# Fitting a minibinder to a methyltransferase

The target, an S-adenosyl-L-methionine-dependent methyltransferase: MNRSPARNTGVYMATFRALESTRPVNKRLLYDPYAIKFLPKFHRLLVSLSRFGPVRNCFIAYINARWPGTYTAGVARTRLIDDMVIEAVQHEGINQIIILNARYDTRAHRLKTSRQVNFVEIDHKDLQQRKRKIMKPPPGSRSLPVDYIELDIKTQQLAKVIPSPLLPRHYKTLFIWEALTTTRELNAAETIFEYLKDFPPGTQVIFSYVDKDVLVNPGHYTGFFKINKLLKKTGEQWDFGLHTHELPGFLAQRNMKLRYDGGATDYRALYYGEKSKRMKGYEYFRIVRAEVK

The starting binder, 79 residues long: MNLEKFIKYVIELIKVLLFMAKNGITDDTIKEFYKLMNELFDDLDDDDEDNEIYEFIIFILFFIYYILRKKYKRKKKKQ

Predicted complex (target, then binder):
């Protein structure tokens, strides 16, 4: 059963993208004109009022008071993955993007690519049906710019919906998968990694994980208990993580090589520069870019 | 959320905000504000969709604090 849009962390990530999009063009890290459509009434009202700078800055401060570090980490992480996708399409021949557990992802509609890209989103039936209603085809088009596939990756095999014979051989694929944070998701991930062995060398995966240190030493991380309370309330509590030094071996055992591993400290520094030195919280949420060998 | 508990913390927050407005902001008053605010944040959790009004009131109190805080930072910089 799908959770209410107001009750899952995907809604908060959509709120952050919508709020960042209210900034002037020369100051924002991303622009997502679709995210506001997914928001509950209170968040939608505050985002609408955030066209006025003082309201926006207060709303960001409010988010940081409630869930330290999540706004800046979430916005920077979204931009990082956007940049990775654009680079892969432009410079590495990627022409298919498959987004697993897509939730409220809007990349298929908002990313501008220099070449045609086949976007596929995989998620539960009810959420996909809601997204179809909200994400109408562009004017003058008969179809959405994305193929929506209904699948529960925790209980169903990916191969049944995207079997190798149905993928054109000219596709070079990048998978996006957030996140690998529970034992159930690890079990699903093992099935997916086994499936990926049938893909050509150069197939890429972007996924997220948590630094296991936060699960072992939670008191060392600013604001973690506030975030963990939200995760518990939404049924998304983490019970799996990796120590960062274990990641290359984890990937090697699964026939993948590491291309990028970074936490919020790293991707904040990339996009916020010197301002990132004052940004605390959420450091343990890490992004991996891996390549099938 | 318990209404009686909510009103209690809102009243205490208003008292802290009035003190800040009249006497200026100190590190101790900032700590007290966040102590009270965090109690309300903890109580905002849960499945009660009627909490939209409570969250709106909490945001307004936070906005008042935010405005006072900016005035204090501006004054401290000049000194």
């Amino acid at each position: 059963m799908n959770r209410s849009p107001a009750r899952n962390t995907g809604v908060y990530m959509a709120t952050f993208r919508a709020l960042e999009s209210t900034r002037p063009v020369n100051k924002r890290l991303l622009y997502d004109p679709y995210a506001i459509k997914f928001l509950p009434k209170f968040h939608r009202l505050l985002v609408s009022l955030s066209r006025f700078g003082p309201v926006r800055n207060c709303f960001i401060a409010y988010i940081n008071a409630r869930w330290p570090g999540t706004y800046t980490a979430g916005v920077a992480r979204t931009r990082l993955i956007d940049d990775m996708v654009i680079e892969a399409v432009q410079h590495e021949g990627i022409n298919q993007i498959i987004i697993l557990n897509a939730r409220y992802d809007t990349r298929a509609h908002r990313l501008k690519t220099s070449r045609q890209v086949n976007f596929v989103e995989i998620d539960h039936k009810d959420l996909q049906q809601r997204k179809r209603k909200i994400m109408k085809p562009p004017p003058g088009s008969r179809s959405l710019p994305v193929d929506y596939i209904e699948l529960d990756i925790k209980t169903q095999q990916l191969a049944k919906v995207i079997p190798s014979p149905l993928l054109p051989r000219h596709y070079k694929t990048l998978f996006i998968w957030e996140a690998l944070t529970t034992t159930r998701e690890l079990n699903a991930a093992e099935t997916i990694f086994e499936y990926l062995k049938d893909f050509p060398p150069g197939t890429q995966v972007i996924f997220s994980y948590v630094d296991k240190d936060v699960l072992v030493n939670p008191g060392h991380y600013t604001g973690f208990f506030k975030i963990n309370k939200l995760l518990k309330k939404t049924g998304e509590q983490w019970d799996f993580g990796l120590h960062t030094h274990e990641l290359p071996g984890f990937l090697a055992q699964r026939n993948m090589k590491l291309r990028y591993d970074g936490g919020a400290t790293d991707y904040r520094a990339l996009y916020y520069g010197e301002k990132s030195k004052r940004m605390k919280g959420y450091e343990y949420f890490r992004i991996v870019r891996a390549e099938v060998k | 959320m318990n209404l009686e508990k909510f009103i209690k913390y809102v009243i205490e927050l208003i008292k802290v905000l009035l003190f800040m407005a009249k006497n200026g902001i100190t590190d101790d008053t900032i700590k007290e504000f966040y102590k009270l605010m965090n109690e309300l944040f903890d109580d905002l959790d849960d499945d009660d969709e009627d909490n939209e009004i409570y969250e709106f009131i909490i945001f307004i109190l936070f906005f008042i604090y935010y405005i006072l805080r900016k005035k204090y930072k501006r004054k401290k910089k000049k000194q």

The site is mostly helical. The target's Phe42, Leu46 and the stretch from Pro54 to Ala65 offer a largely hydrophobic surface, bordered by the positive charges of Arg7, Arg66, Lys226, Lys229 and Lys233. The binder meets it with helix 2, helix 3 and the loop between them.

Nothing here is measured in a lab: the structures are computed, and each effect is judged from a model's assessment of the interface. Every design is made from the running best and compared with it.

## Helix 3 and its neighbors

Q: What does E55S/I58V/F62E/F63L do to the starting design?

A: Computed binding goes down sharply. The binder's Phe62 originally rests against the target's Cys58, Ala61, Tyr62 and Ala65, with Phe63 also on Cys58, while the binder's Glu55 pairs with target Arg66. Putting a charge on that hydrophobic surface is a plausible cost, but the model cannot place this variant reliably.

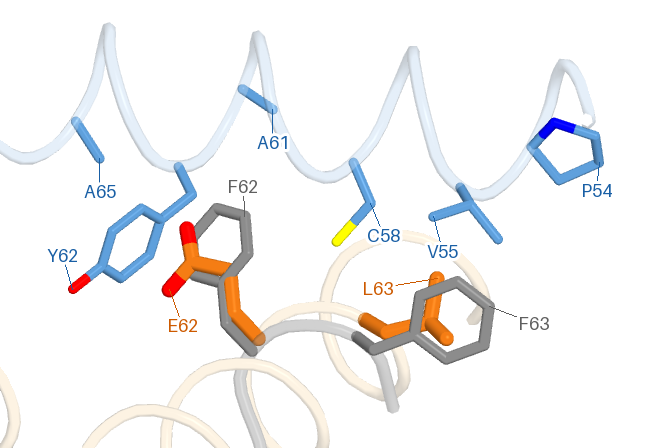
F62E and F63L near target Cys58, Ala61, Tyr62 and Ala65, with old side chains in gray, new ones in orange and target residues in blue. Only one of the repeated predictions is pictured each time, with dashes for its possible hydrogen bonds; a bond that most other predictions lack is treated as absent in the text.

Q: How does L44M/E52L/E55W/F62L fare?

A: It scores far below the running best. The binder shifts position, and its Trp55 lies on the target's Leu46, Cys58 and Tyr62, giving up the salt bridge to Arg66. The binder's Leu62 reaches only Cys58. New hydrophobic contacts apparently do not make up for the original fit.

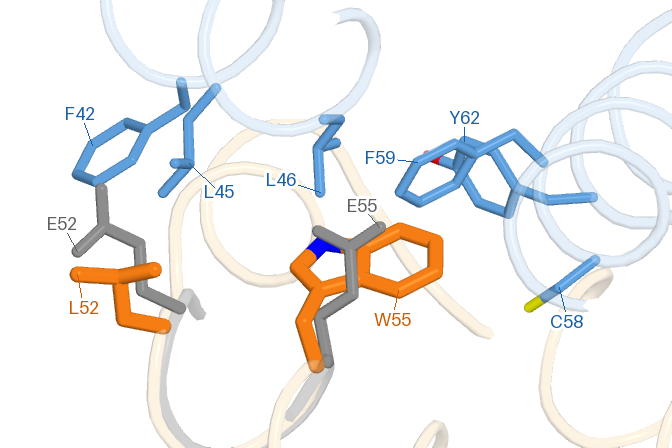
E55W and E52L near target Phe42, Leu46 and Tyr62, with the old binder laid onto the new pose.

Q: What about Y34I/D46W/E49Y/F63Y?

A: This set is predicted to be very harmful. The binder's Trp46 gains contact with target Tyr12, Leu230 and Lys233, and Tyr63 still meets Cys58. Elsewhere, however, the binder's Phe41 leaves target Ala65 and its Glu55 loses a hydrogen bond to target Tyr62. Removing acids near a positive surface may also contribute.

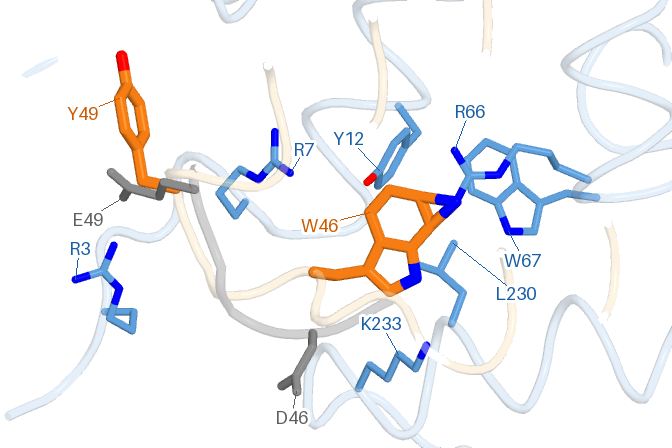
D46W and E49Y with target Arg7, Tyr12, Leu230 and Lys233.

Q: What happens with D46E/I58L/F59L/F62R?

A: The design is expected to be a much weaker binder. No dependable pose emerges. In the running best, the binder's Phe59 nestles among the target's Phe42, Leu46, Cys58, Phe59 and Tyr62. Leucine may fill that space poorly, and arginine at binder position 62 would bring charge to a nonpolar patch.

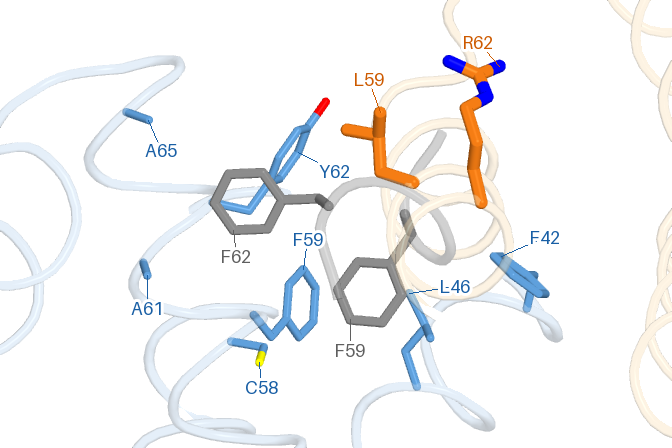
F59L and F62R beside target Phe42, Leu46, Cys58 and Tyr62.

## Helix 2 and the loop

Q: How does the binder respond to F41V/E49D/E52G/F62K?

A: Computed binding drops steeply, and the placement becomes uncertain. Valine is much smaller than the binder's Phe41, which covers target Tyr62, Ala65 and Arg66, and the ring of binder Phe62 is gone too. Either loss could matter, as could a helix-loosening glycine.

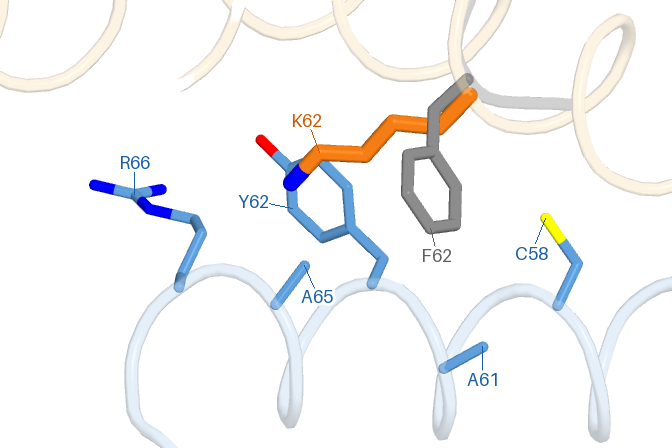
F62K near target Cys58, Ala61, Tyr62 and Ala65, with the variant laid onto the earlier pose.

Q: What is the effect of N38A/L44A?

A: The pair is predicted to diminish binding. The binder's Asn38 can no longer hydrogen-bond to target Lys226 once it is alanine, and the backbone at binder position 44 loses its bond to Lys233. These polar links may help seat helix 2, though their effects cannot be separated here.

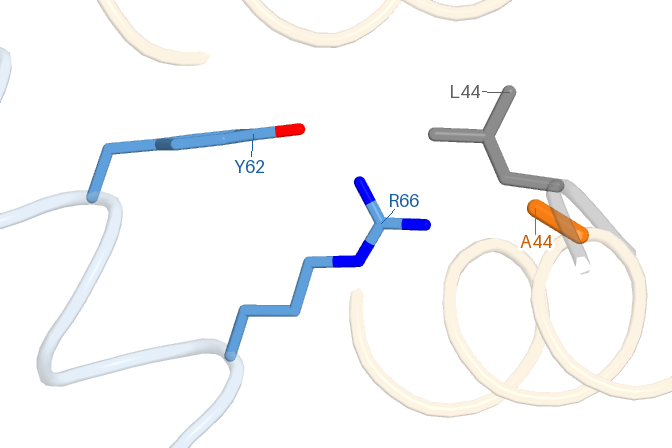
L44A beside target Tyr62 and Arg66.

Q: Where does F19D/F41W leave the design?

A: It scores above the starting design and becomes the running best. The binder's Trp41 keeps phenylalanine's contacts with target Tyr62, Ala65 and Arg66 and adds a hydrogen bond to Tyr62, something its indole NH makes possible. Binder Phe56 also gains contact with target Leu45. Position 19 has no lasting target contact before or after, so tryptophan is the likelier cause, although it is not tested alone.

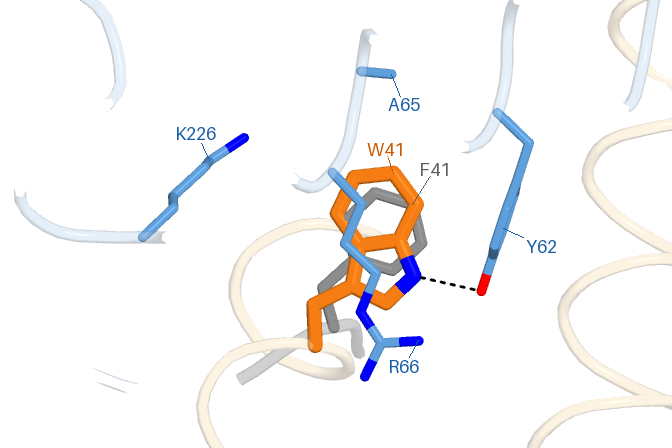
F41W with target Tyr62, Ala65 and Arg66.

Q: What comes of adding D45E/D48K/F56I/I58T?

A: Computed binding goes up, and these substitutions are carried forward too. The binder's Asp45 already pairs with target Arg66. Glutamate, one carbon longer, keeps that bridge, forms another with Lys233, hydrogen-bonds to Trp67 and lies against Lys229. Binder Ile56 holds on to target Phe42 but not Leu45 or Leu46, Thr58 stays on target Tyr62, and Lys48 only grazes the target. Glutamate's reach is an appealing explanation, but the gain belongs to the whole set.

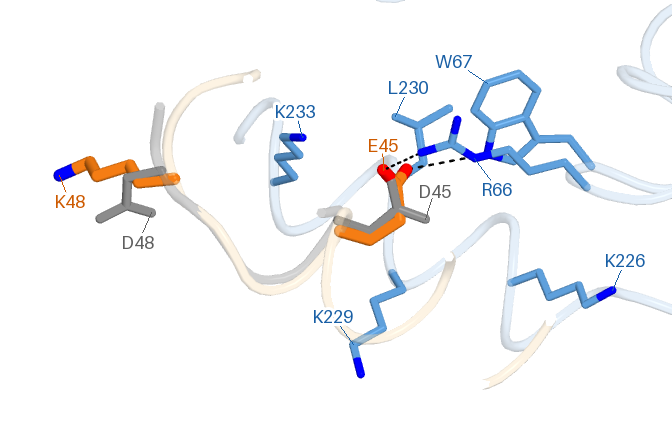
D45E and D48K near target Arg66, Trp67, Lys229 and Lys233.

## The aromatic face and its edges

Q: How does N38S/F62K/F63L/Y66M compare?

A: It is predicted to diminish binding greatly. The binder's Phe62, Phe63 and Tyr66 normally cluster around target Cys58, extending to Val55, Asn57 and Ala61. With those rings replaced and Asn38 shortened, the model settles on no trustworthy pose, which fits the idea that the cluster anchors helix 3.

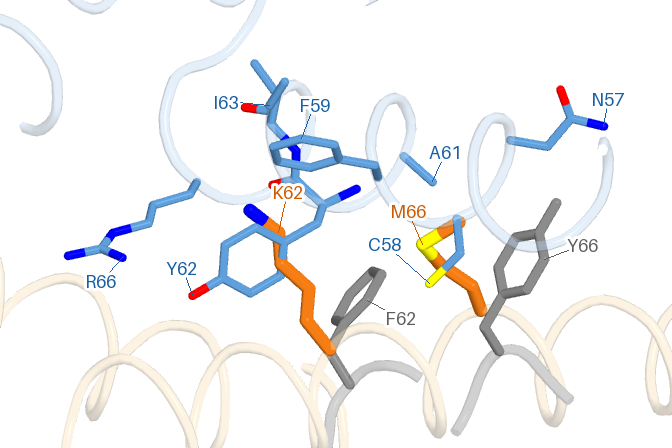
F62K and Y66M near target Asn57, Cys58 and Ala61, with the variant laid onto the earlier pose.

Q: What does Y34F/I67T change?

A: It is predicted to be harmless, with no gain, so the running best stays. Binder residue 34 just brushes target Ala65 with or without its hydroxyl, and residue 67 has no consistent target contact in either form.

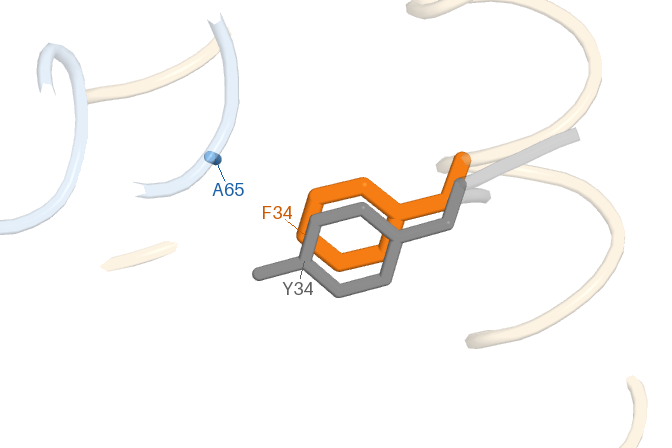
Y34F next to target Ala65.

Q: And D42N/I56F?

A: Computed binding holds about level, and neither substitution is kept. The binder's Asn42 gives up the salt bridge to target Lys229, while Phe56 regains contact with target Leu45. Either both changes matter little or they offset each other.

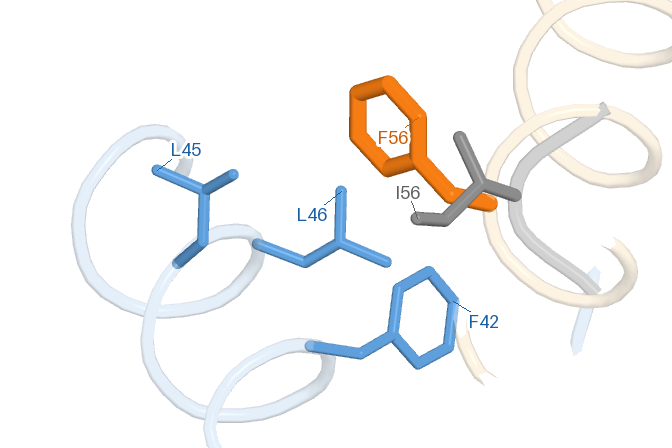
I56F with target Phe42, Leu45 and Leu46.

Q: What is the result of Y34F/W41Y/D50W/F59Y?

A: This design is expected to be a weaker binder. Its Tyr41 lacks tryptophan's hydrogen bond to target Tyr62 and its contact with Ala65. Binder Trp50 leans on target Arg7 and Lys233 but cannot form aspartate's salt bridges with them. Binder Tyr59 retains phenylalanine's contacts and adds target Phe42, so the lost polar bonds look the likelier cost, though burying a hydroxyl may hurt too.

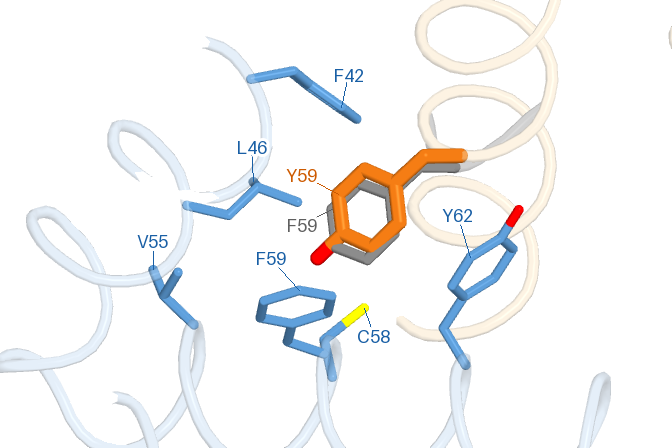
F59Y among target Phe42, Leu46, Cys58, Phe59 and Tyr62.

## The acidic stretch

Q: What happens with D46S/K77A?

A: It scores about the same as the running best and is not adopted. The binder's Asp46 bridges to target Lys229, a link serine loses, while residue 77 makes no stable target contact. That bridge seems dispensable, perhaps because binder Asp42 pairs with the same lysine.

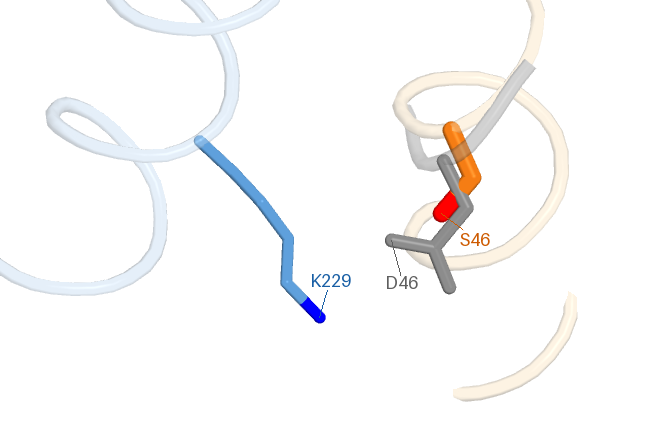
D46S near target Lys229.

Q: How does D42S/L44Y/E45D/D47I turn out?

A: Computed binding is essentially unchanged, so the running best stands. Binder Ser42 replaces a salt bridge to target Lys229 with hydrogen bonding. Binder Asp45 keeps target Arg66 but loses Lys233 and Trp67, and the bonds from Glu55 to Arg66 and from the residue 44 backbone to Lys233 go too. New hydrogen bonds from the binder's Asp50 to the backbone of target Ser4 and Arg7 may compensate. Glutamate at 45 therefore does not look essential.

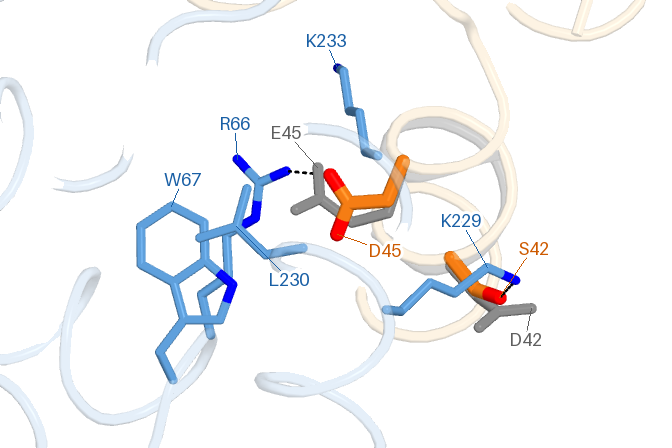
E45D and D42S with target Arg66, Trp67, Lys229 and Lys233.

Q: What does K48E/D50R/E55D/F63W do?

A: Computed binding falls a long way. The binder's Arg50 loses aspartate's bridges to target Arg7 and Lys233, as expected when like charges meet. Its shorter Asp55 leaves target Arg66 for Arg7 and His43, and Trp63 keeps Cys58 but loses Val55. The charge reversal at 50 is a reasonable suspect among several.

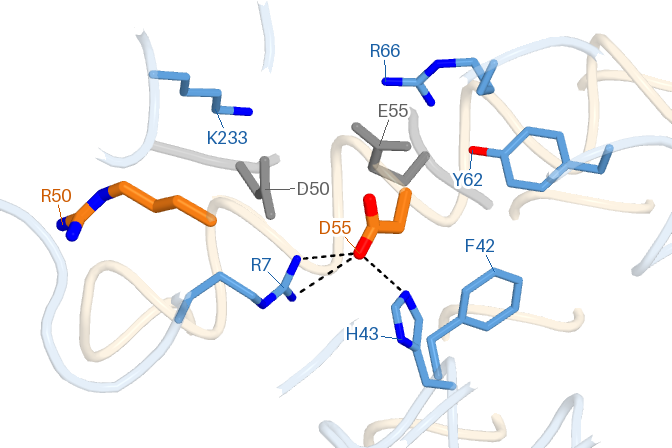
E55D and D50R near target Arg7, His43, Arg66 and Lys233.

## What this target wants

The best design overall carries F19D/F41W/D45E/D48K/F56I/I58T. It scores far above the start, with a confidently predicted interface.

Its sequence: MNLEKFIKYVIELIKVLLDMAKNGITDDTIKEFYKLMNELWDDLEDDKEDNEIYEIITFILFFIYYILRKKYKRKKKKQ

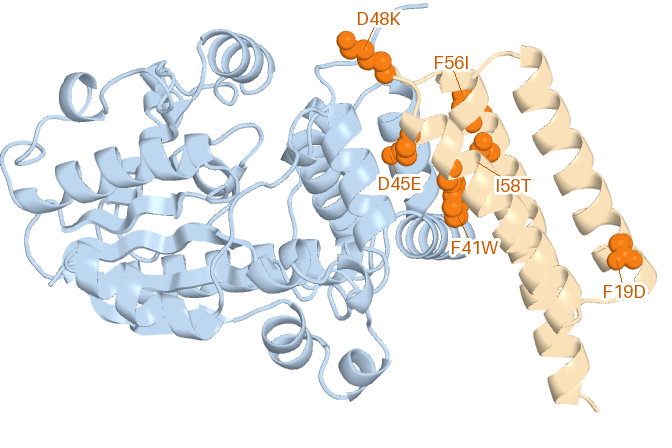
The final complex, with the target in pale blue, the binder in pale orange and side chains that differ from the start as orange spheres.

The predictions favor an aromatic face on helix 3, with the binder's Phe59, Phe62, Phe63 and Tyr66 gathered around target Cys58. Every design that replaces Phe62, whether with a charged residue or leucine, scores far lower, though always alongside other substitutions. On helix 2, they favor tryptophan at 41, which both covers and hydrogen-bonds to target Tyr62, and probably Asn38 for its link to Lys226.

Along the positive border, the predictions favor acids: binder Glu55 facing target Arg66, Asp50 facing Arg7 and Lys233, and glutamate or aspartate at 45. Binder positions 42 and 46 each accept a small polar residue, and 56 takes isoleucine or phenylalanine. The changes to avoid, judging from these combined substitutions, are shrinking or charging the central rings, trading the border's acids for bulky hydrophobic residues, and pointing a positive charge at the target's arginines and lysines.